Tuning an antibody Fv against a Bacillaceae tRNA methyltransferase

The surface this antibody covers is mostly helical, with hydrophobic side chains set among charged and polar ones, and it takes in the very end of the target chain. The target is a tRNA methyltransferase from Bacillaceae, or possibly one domain of it.

Target sequence: MKLIQNMVNYKVNIITGAELFKYARQFNVKISREDAEKIADYVRGKQLDIFDDEARSKALKDIAKITSPLTAKEINRVFVLLAK

Starting Fv: VH: QVQLVQSGAEVKKPGASVKVSCKASGYTSTGYLMHWVRQAPGQGLEWMGRILVFLNWPKYAPRLQDRVTMTRDTSTSTVYMELSSLRSEDTAVYYCARENLSRREYWGQGTTVTVSS VL: DVVMTQSPLSLPVTLGQPASISCKSSQSLTQYLGFQGLNWFQQRPGQSPRRLIYEASTRSSGVPDRFSGSGSGTDFTLKISRVEAEDVGVYYCMQDEQTPLTFGQGTRLEIK

Here is the predicted structure of the unmutated complex.
């Protein structure tokens, strides 16, 4: 549904590191508080569409650079779960 | 450990609706998908849709989207699937299946729905 | 919709012998970092399905190591190194790269 996707993208656009870390625990995702802060800083204000394959792929590449390939793998699992 | 217990078998007439429940026990996290998959007698598996419980966010198979509704009740850890305007081709076993990241997937025991005139 | 095609559809095997099931998708299932949106499920007679393999080659928890998956893109294989009596059932591949999620037709494995 397009409306819910827009709400998710909006939340990503304004997300804080503390919120991201909290949500990661709800999804049983293994990321550090430090990496959550870096990811939140990266995504905030970008108007990222995580439901667009190209935008998502670019974001994952950037996340791997600012955190680690392991953290990007964990984030990709969340993206795949949401996109299903 | 998580167990999924579904509601009992249903016999319905064409044009009616059916609502199947899937109750989870032993877990408090809501960051998972509850899928619904059906299997007609002697046939393969058909994905009907899923609900992301944390966001109360359903997605439906396009073929069924006009007739299927998935909802949650977090206070009872229960997910519901309702299928309306039933046809004989909807006769199947309906499964709920819980998916989370890389963990053992859990399946309900199945609910037989028979649609006959 | 992504079409998933399995072969063979019927697979009689002798106990202790290997078994191999092929699955082809109508579109590539490759994700970023090379992960594959391809899964294998087992349904024993009278039981609910269970996931054996996810991401083409990763065994789910509790699945014996005689089960292995391989492949990428559009071509995937499930192998059982030594078939046991408990392996009787129907095996399905399923893609979760695109909505709707779609299954192959199933491969019925039986002991000769």
């Amino acid at each position: 549904m397009k409306l819910i996707q827009n709400m998710v993208n909006y939340k990503v656009n304004i997300i804080t590191g503390a919120e991201l870390f909290k949500y990661a625990r709800q999804f049983n995702v293994k990321i550090s508080r430090e990496d959550a802060e870096k990811i939140a800083d990266y995504v905030r204000g970008k108007q990222l569409d995580i439901f667009d394959d190209e935008a998502r792929s670019k974001a994952l590449k950037d996340i791997a650079k600012i955190t680690s390939p392991l953290t990007a793998k964990e984030i990709n699992r969340v993206f795949v779960l949401l996109a299903k | 450990q998580v167990q999924l217990v579904q509601s009992g078998a249903e016999v319905k007439k064409p044009g009616a609706s059916v609502k199947v429940s899937c109750k989870a026990s032993g877990y408090t996290s809501t960051g998972y998908l509850m899928h619904w998959v059906r299997q007609a007698p002697g046939q393969g598996l058909e994905w009907m849709g899923r609900i992301l419980v944390f966001l109360n966010w359903p997605k439906y198979a396009p073929r069924l989207q006009d007739r299927v509704t998935m909802t949650r009740d977090t206070s009872t850890s229960t997910v519901y699937m309702e299928l309306s305007s039933l046809r004989s081709e909807d006769t199947a076993v309906y499964y709920c299946a819980r998916e989370n990241l890389s963990r053992r997937e859990y399946w309900g025991q199945g609910t037989t729905v028979t649609v006959s005139s | 919709d992504v079409v998933m095609t399995q072969s063979p559809l019927s697979l009689p095997v002798t106990l202790g012998q290997p078994a191999s099931i092929s699955c082809k998708s109508s579109q590539s299932l490759t994700q970023y970092l090379g992960f594959q949106g391809l899964n294998w499920f087992q349904q024993r007679p009278g039981q609910s399905p269970r996931r054996l393999i996810y991401e083409a080659s990763t065994r789910s928890s509790g699945v014996p190591d005689r089960f292995s998956g391989s492949g990428s893109g559009t071509d995937f294989t499930l192998k059982i190194s030594r078939v046991e009596a408990e392996d009787v059932g129907v095996y399905y591949c399923m893609q979760d790269e695109q909505t709707p999620l779609t299954f192959g037709q199933g491969t019925r494995l039986e002991i000769k």

Every structure and effect on binding here is a prediction model's judgment of the interface, not a measurement. Binder residues carry HC (heavy chain) or LC (light chain) and are numbered sequentially along each chain; unprefixed residues are the target's. Each mutant is built on and compared with the template, the best design so far.

1. After HC K59N + LC L33D, the binder is predicted to bind far more loosely. In the template, HC K59 hydrogen-bonds to the backbone of A83 and K84, while LC L33 has no stable contact. The mutant cannot be placed reliably. Losing the lysine's hold on the target's tail is a plausible cause, though the replacements are not separated.

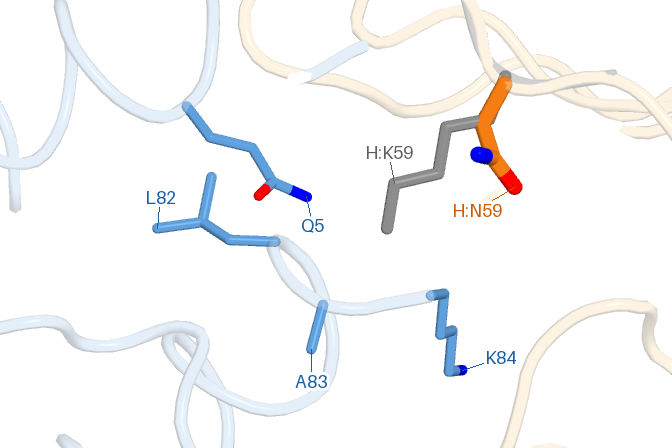
HC K59N, with the mutant laid onto the template's pose, showing the old side chain in gray, the new in orange and target Q5, L82, A83 and K84 in blue. Dashes in these pictures mark polar contacts in a single prediction; the text counts only contacts that most of the models share.

2. The predicted effect of HC S102R + LC F35Y is that binding stays about the same. Where serine had no steady partner, HC R102 gains a hydrogen bond to the N28 backbone and a salt bridge with E74. It also approaches the positive R77, which may cancel the benefit. LC Y35 rests against K73 as phenylalanine did. Neither is kept.

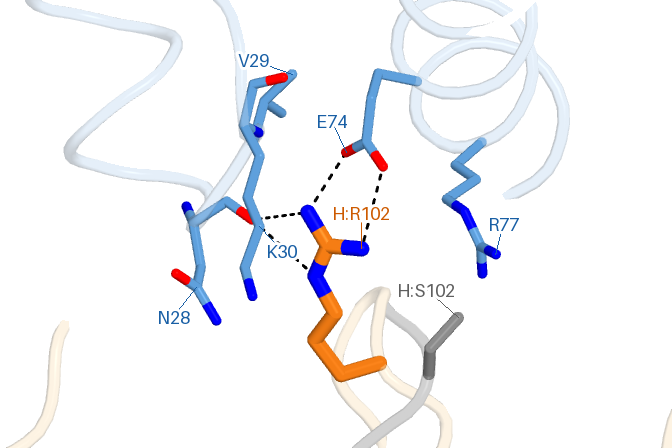
HC S102R with target N28, K30, E74 and R77.

3. Given LC F35E + LC E97R, the model expects improved binding, and this mutant becomes the template. LC position 35 leaves K73 and only grazes N76, while the charge reversal at LC 97 creates a salt bridge with D53. Elsewhere, R77 trades its bridge with LC E55 for a hydrogen bond to the HC L101 backbone. The new charge pair may explain the gain, but it is not tested alone.

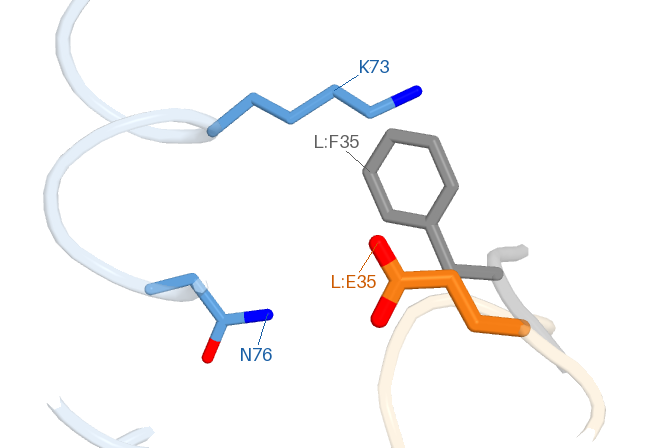
LC F35E with target K73 and N76.

4. After HC L33W + LC Y32M, predicted binding is looser. HC L33 lies against both L81 and K84; tryptophan keeps only L81, adding a bond to its backbone, and HC E99 and LC D96 lose packing against K84. LC M32 touches D53, R56 and S57 but lacks tyrosine's hydrogen bond to S57. Disturbed packing around the target's tail may be the cost.

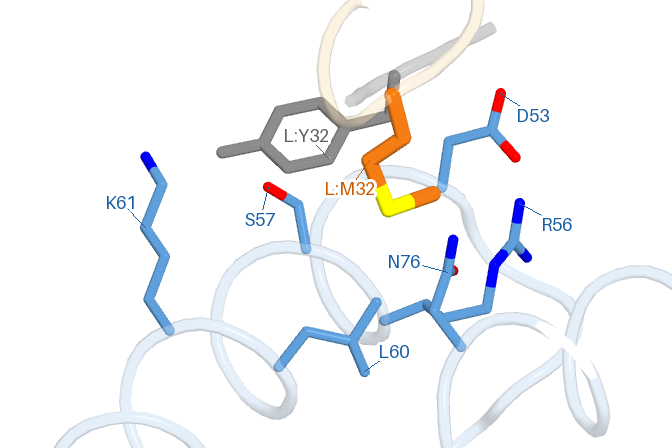
LC Y32M with target D53, R56 and S57.

5. The expected effect of HC E99D + HC L101W is neither stronger nor weaker binding, so the template stays. The shorter HC D99 loses the salt bridge to K84, and HC W101 retains L81 but not leucine's contacts with R77 and V78. The contacts do not explain why these losses are tolerated.

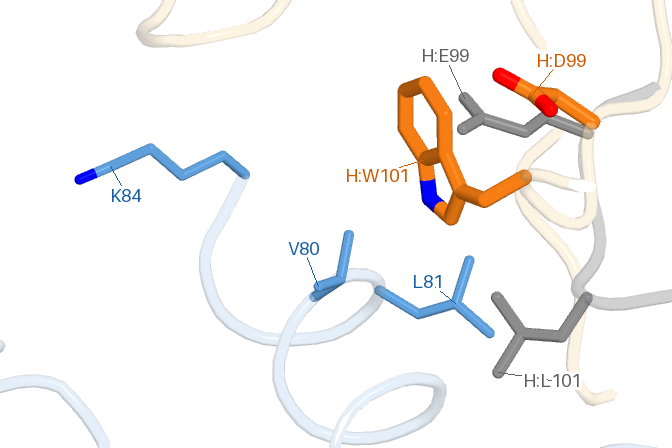
HC E99D + HC L101W, with the old binder laid onto the new pose, beside target V80, L81 and K84.

6. Given HC S29I, the model expects diminished binding. Serine hydrogen-bonds to the Q26 backbone, whereas isoleucine, with no hydroxyl, finds no lasting contact. The neighbouring HC T30 also loses its bonds to Q26. This single replacement suggests that a small polar side chain helps seat this stretch of CDR-H1.

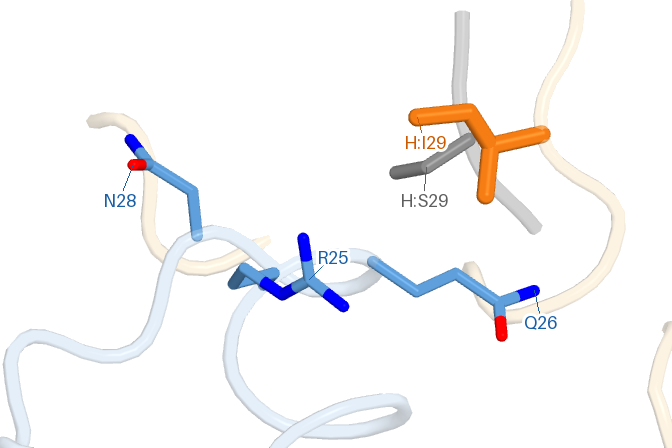
HC S29I with target R25, Q26 and N28.

7. After HC S29F + LC D96F, the binder is expected to hold more loosely. HC positions 29 and 30 again lose their bonds to Q26, and LC F96 merely brushes V80 where aspartate paired with K84. Salt bridges appear from HC R103 to E74 and LC E55 to R77, apparently without making up the loss.

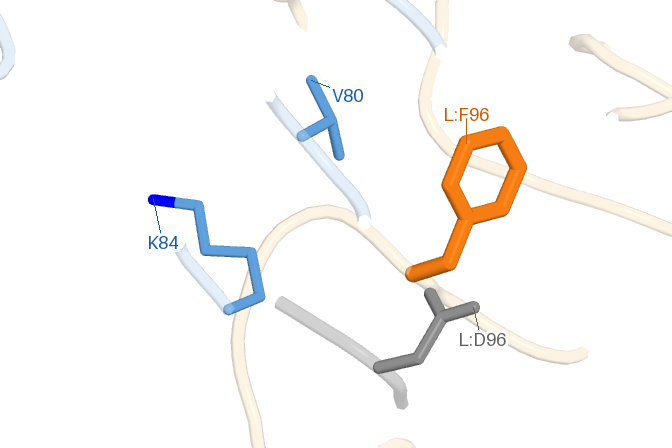
LC D96F with target V80 and K84.

8. The predicted effect of HC R50Y + HC L52I is much weaker binding. In the template, HC R50 hydrogen-bonds to the K84 backbone, and HC L52 lightly touches F27 and L82. No dependable pose emerges for the mutant. A positive side chain may suit the target's chain end, although the altered branching at HC 52 could also matter.

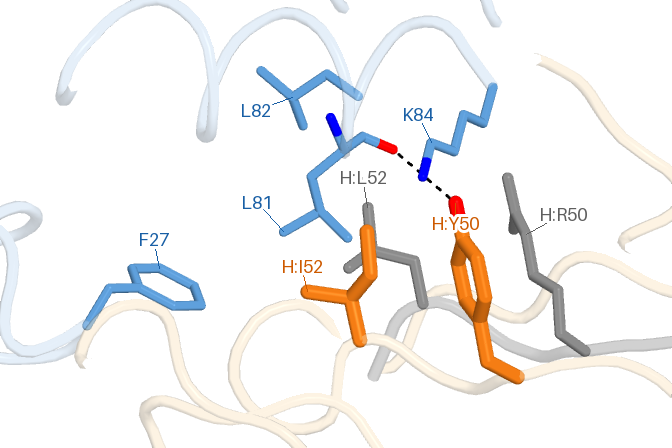
HC R50Y + HC L52I with target F27, L81, L82 and K84.

9. Given HC L55G + HC N100P, the model expects reduced binding. Faint contacts with V8 and N28, respectively, disappear, while HC L101 gains F27. These small shifts explain little. Glycine frees a backbone and proline restricts it, so a change in loop shape is possible.

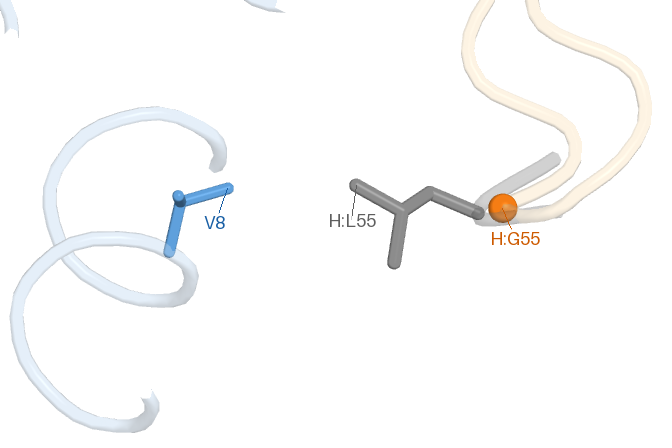
HC L55G with target V8.

10. After HC N100S, the binder is predicted to bind tighter, and the serine joins the template. Asparagine only skims N28, and serine has no regular target contact. No new interaction at this position accounts for the gain; perhaps the smaller residue lets CDR-H3 settle more easily.

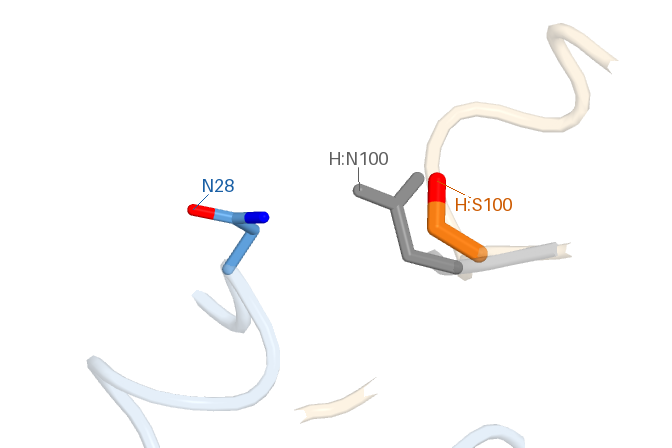
HC N100S with target N28.

11. The computed effect of HC G31A + HC L33F is that binding gets far weaker. The template's HC G31 makes a backbone-to-backbone hydrogen bond with Q26, and HC L33 sits against L81 and K84. Both replacements add bulk where the fit may be close, but the mutant's pose is too uncertain to show what fails.

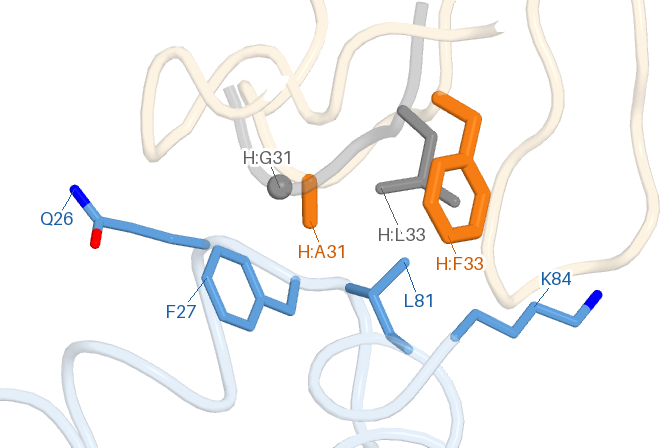
HC G31A + HC L33F with target Q26, F27, L81 and K84.

12. Given HC L33F + LC L33N, the model expects greatly diminished binding. The HC leucine packs against L81 and K84 and the LC leucine against N76; the mutant again has no trustworthy pose. Suspicion falls on HC L33F, shared with the previous mutant, though its partner replacement could contribute each time.

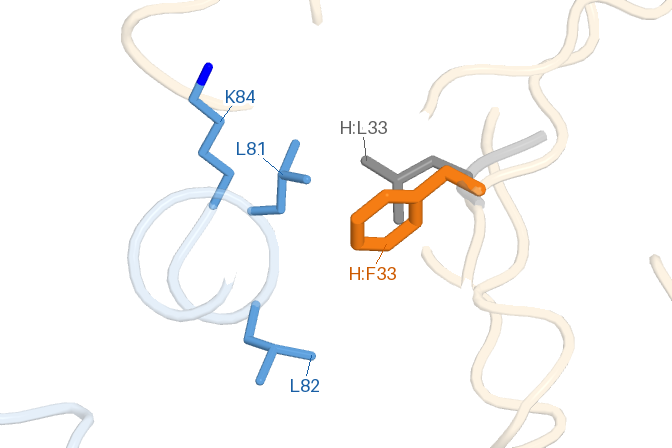
HC L33F with target L81, L82 and K84.

13. After HC S29W + HC L33I, predicted binding is much looser. The replacements remove a serine bonded to Q26 and N28 and reshape the side chain beside L81 and K84. The model cannot settle on a complex, so whether even leucine's isomer is a poor fit remains entangled with the effect of the large tryptophan.

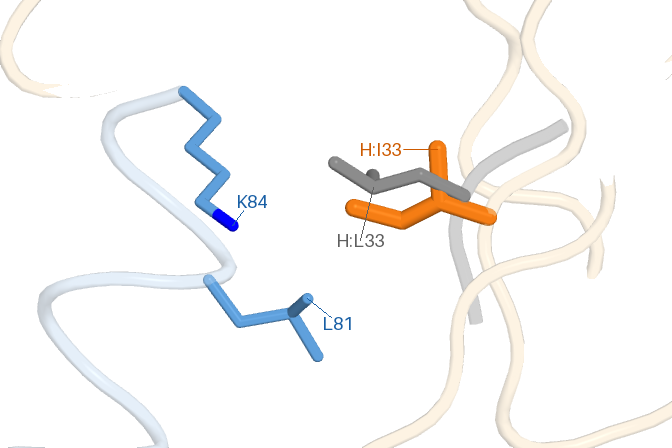
HC L33I with target L81 and K84.

14. The predicted effect of HC L101G + LC Q31F is far stronger binding, and both enter the template. Glycine gives up leucine's packing against R77, V78 and L81, keeps the backbone bond to R77 and adds one to the F27 backbone. HC S102 and HC R98 now bond to N28, and HC L52 packs against F27. Removing a side chain seems to let CDR-H3 lie closer. Meanwhile, LC position 31 moves from grazing V80 to resting on D53.

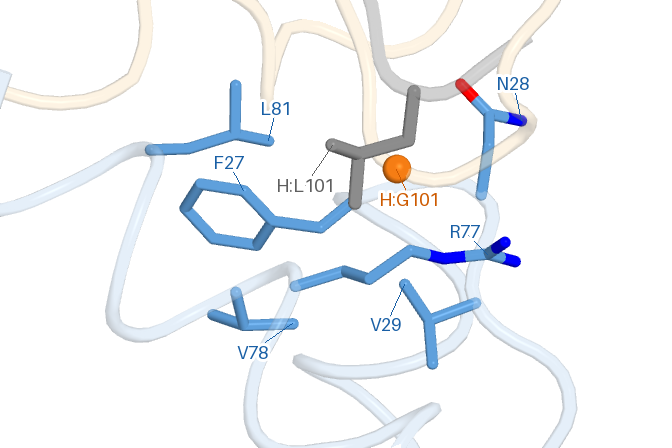
HC L101G with target F27, N28, R77, V78 and L81.

15. Given HC L33A + LC Y32F, the model expects sharply reduced binding. Alanine loses K84 and scarcely reaches L81, and HC L52 shifts from F27 to L81 and L82. LC F32 keeps most of tyrosine's contacts, though both it and LC F31 stop packing against D53. A gap left at HC 33 is a reasonable, unproven explanation.

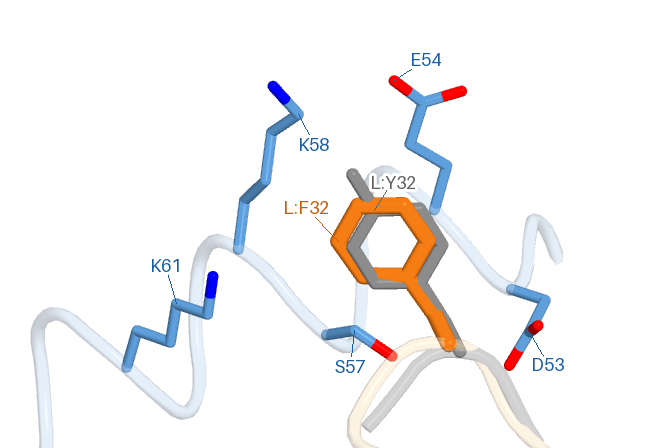
LC Y32F with target D53, E54 and S57.

16. After HC G31K + HC R103P, the binder is expected to bind far more loosely. Lysine contacts Y23, Q26 and F27, but glycine's backbone pairing with Q26 is gone, and HC S29 and HC T30 each lose a hydrogen bond. HC P103 still touches R77, without arginine's like charge. Either a displaced CDR-H1 or a stiffened CDR-H3 could outweigh the new contacts.

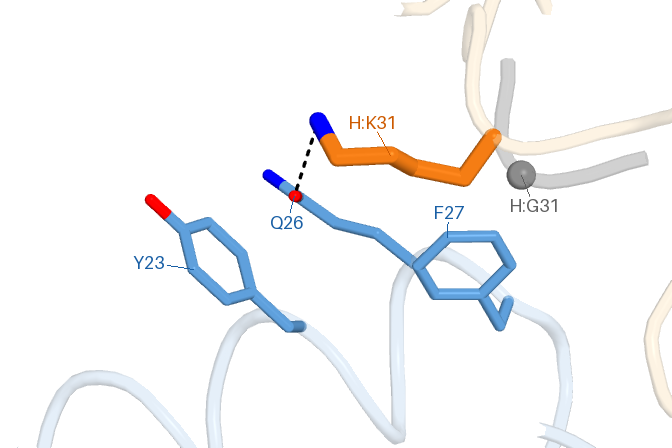
HC G31K with target Y23, Q26 and F27.

17. The modelled effect of LC F31K is essentially unchanged binding, and the template stands. Lysine has no steady partner where phenylalanine lay against D53, and LC Y32 loses its backbone bond to D53. The ring thus seems dispensable, which points indirectly to HC L101G as the main contributor in mutant 14.

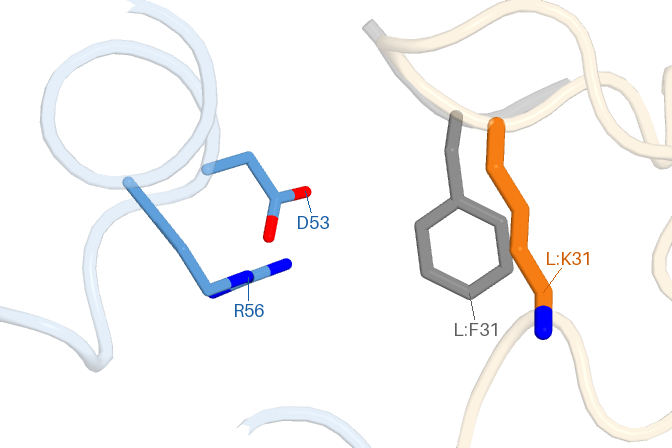
LC F31K with target D53 and R56.

18. Given HC S29H + LC D96I, the model expects poorer binding. Histidine bonds to the R25 backbone in place of serine's bonds to Q26 and N28. Isoleucine still touches K84 but cannot pair with its charge. At both sites, packing may be an inadequate substitute for the original polar interactions.

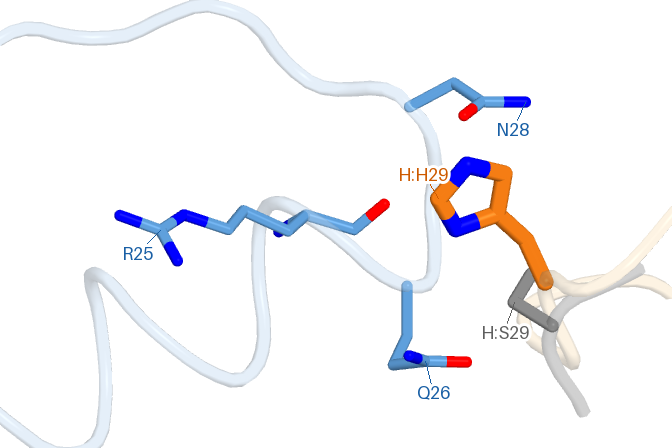
HC S29H with target R25, Q26 and N28.

The best design is mutant 14, which carries HC N100S + HC L101G + LC Q31F + LC F35E + LC E97R. It has a confidently modelled interface and is predicted to bind far better than the starting Fv.

Final Fv: VH: QVQLVQSGAEVKKPGASVKVSCKASGYTSTGYLMHWVRQAPGQGLEWMGRILVFLNWPKYAPRLQDRVTMTRDTSTSTVYMELSSLRSEDTAVYYCARESGSRREYWGQGTTVTVSS VL: DVVMTQSPLSLPVTLGQPASISCKSSQSLTFYLGEQGLNWFQQRPGQSPRRLIYEASTRSSGVPDRFSGSGSGTDFTLKISRVEAEDVGVYYCMQDRQTPLTFGQGTRLEIK

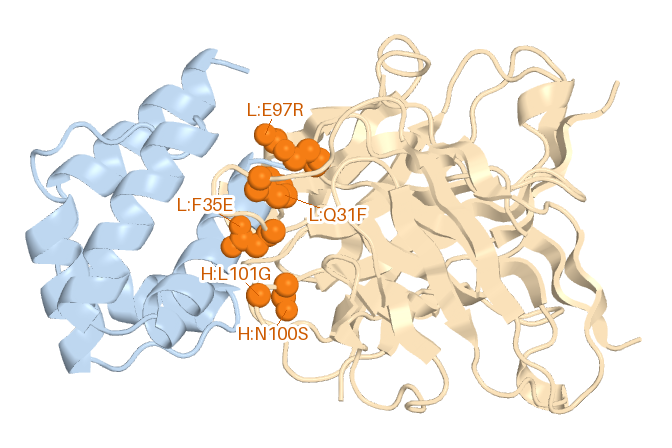
The final complex, with the target in pale blue, the binder in pale orange and side chains that differ from the start as orange spheres.

The predictions favor a binder that surrounds the target's tail: positive HC R50 and HC K59 for its backbone, leucine at HC 33 against L81 and K84, and an acid at LC 96 for the K84 charge. The bridge from HC E99 appears less essential. Along Q26 to N28, they favor small residues that allow close hydrogen bonding, namely HC S29, HC T30, HC G31 and HC G101, with serine at HC 100. Arginine at LC 97 complements D53, while LC 31 accepts phenylalanine or lysine. The aromatic HC F54 and HC W57 cover patches around F27 and I4, respectively, though neither is varied here.

The predictions argue against bulk at HC 29 or HC 31, reshaping HC L33, removing the charges at HC 50, HC 59 or LC 96, and proline at HC 100 or HC 103. Apart from HC S29I, these warnings come from paired replacements, so the share of each position remains an inference.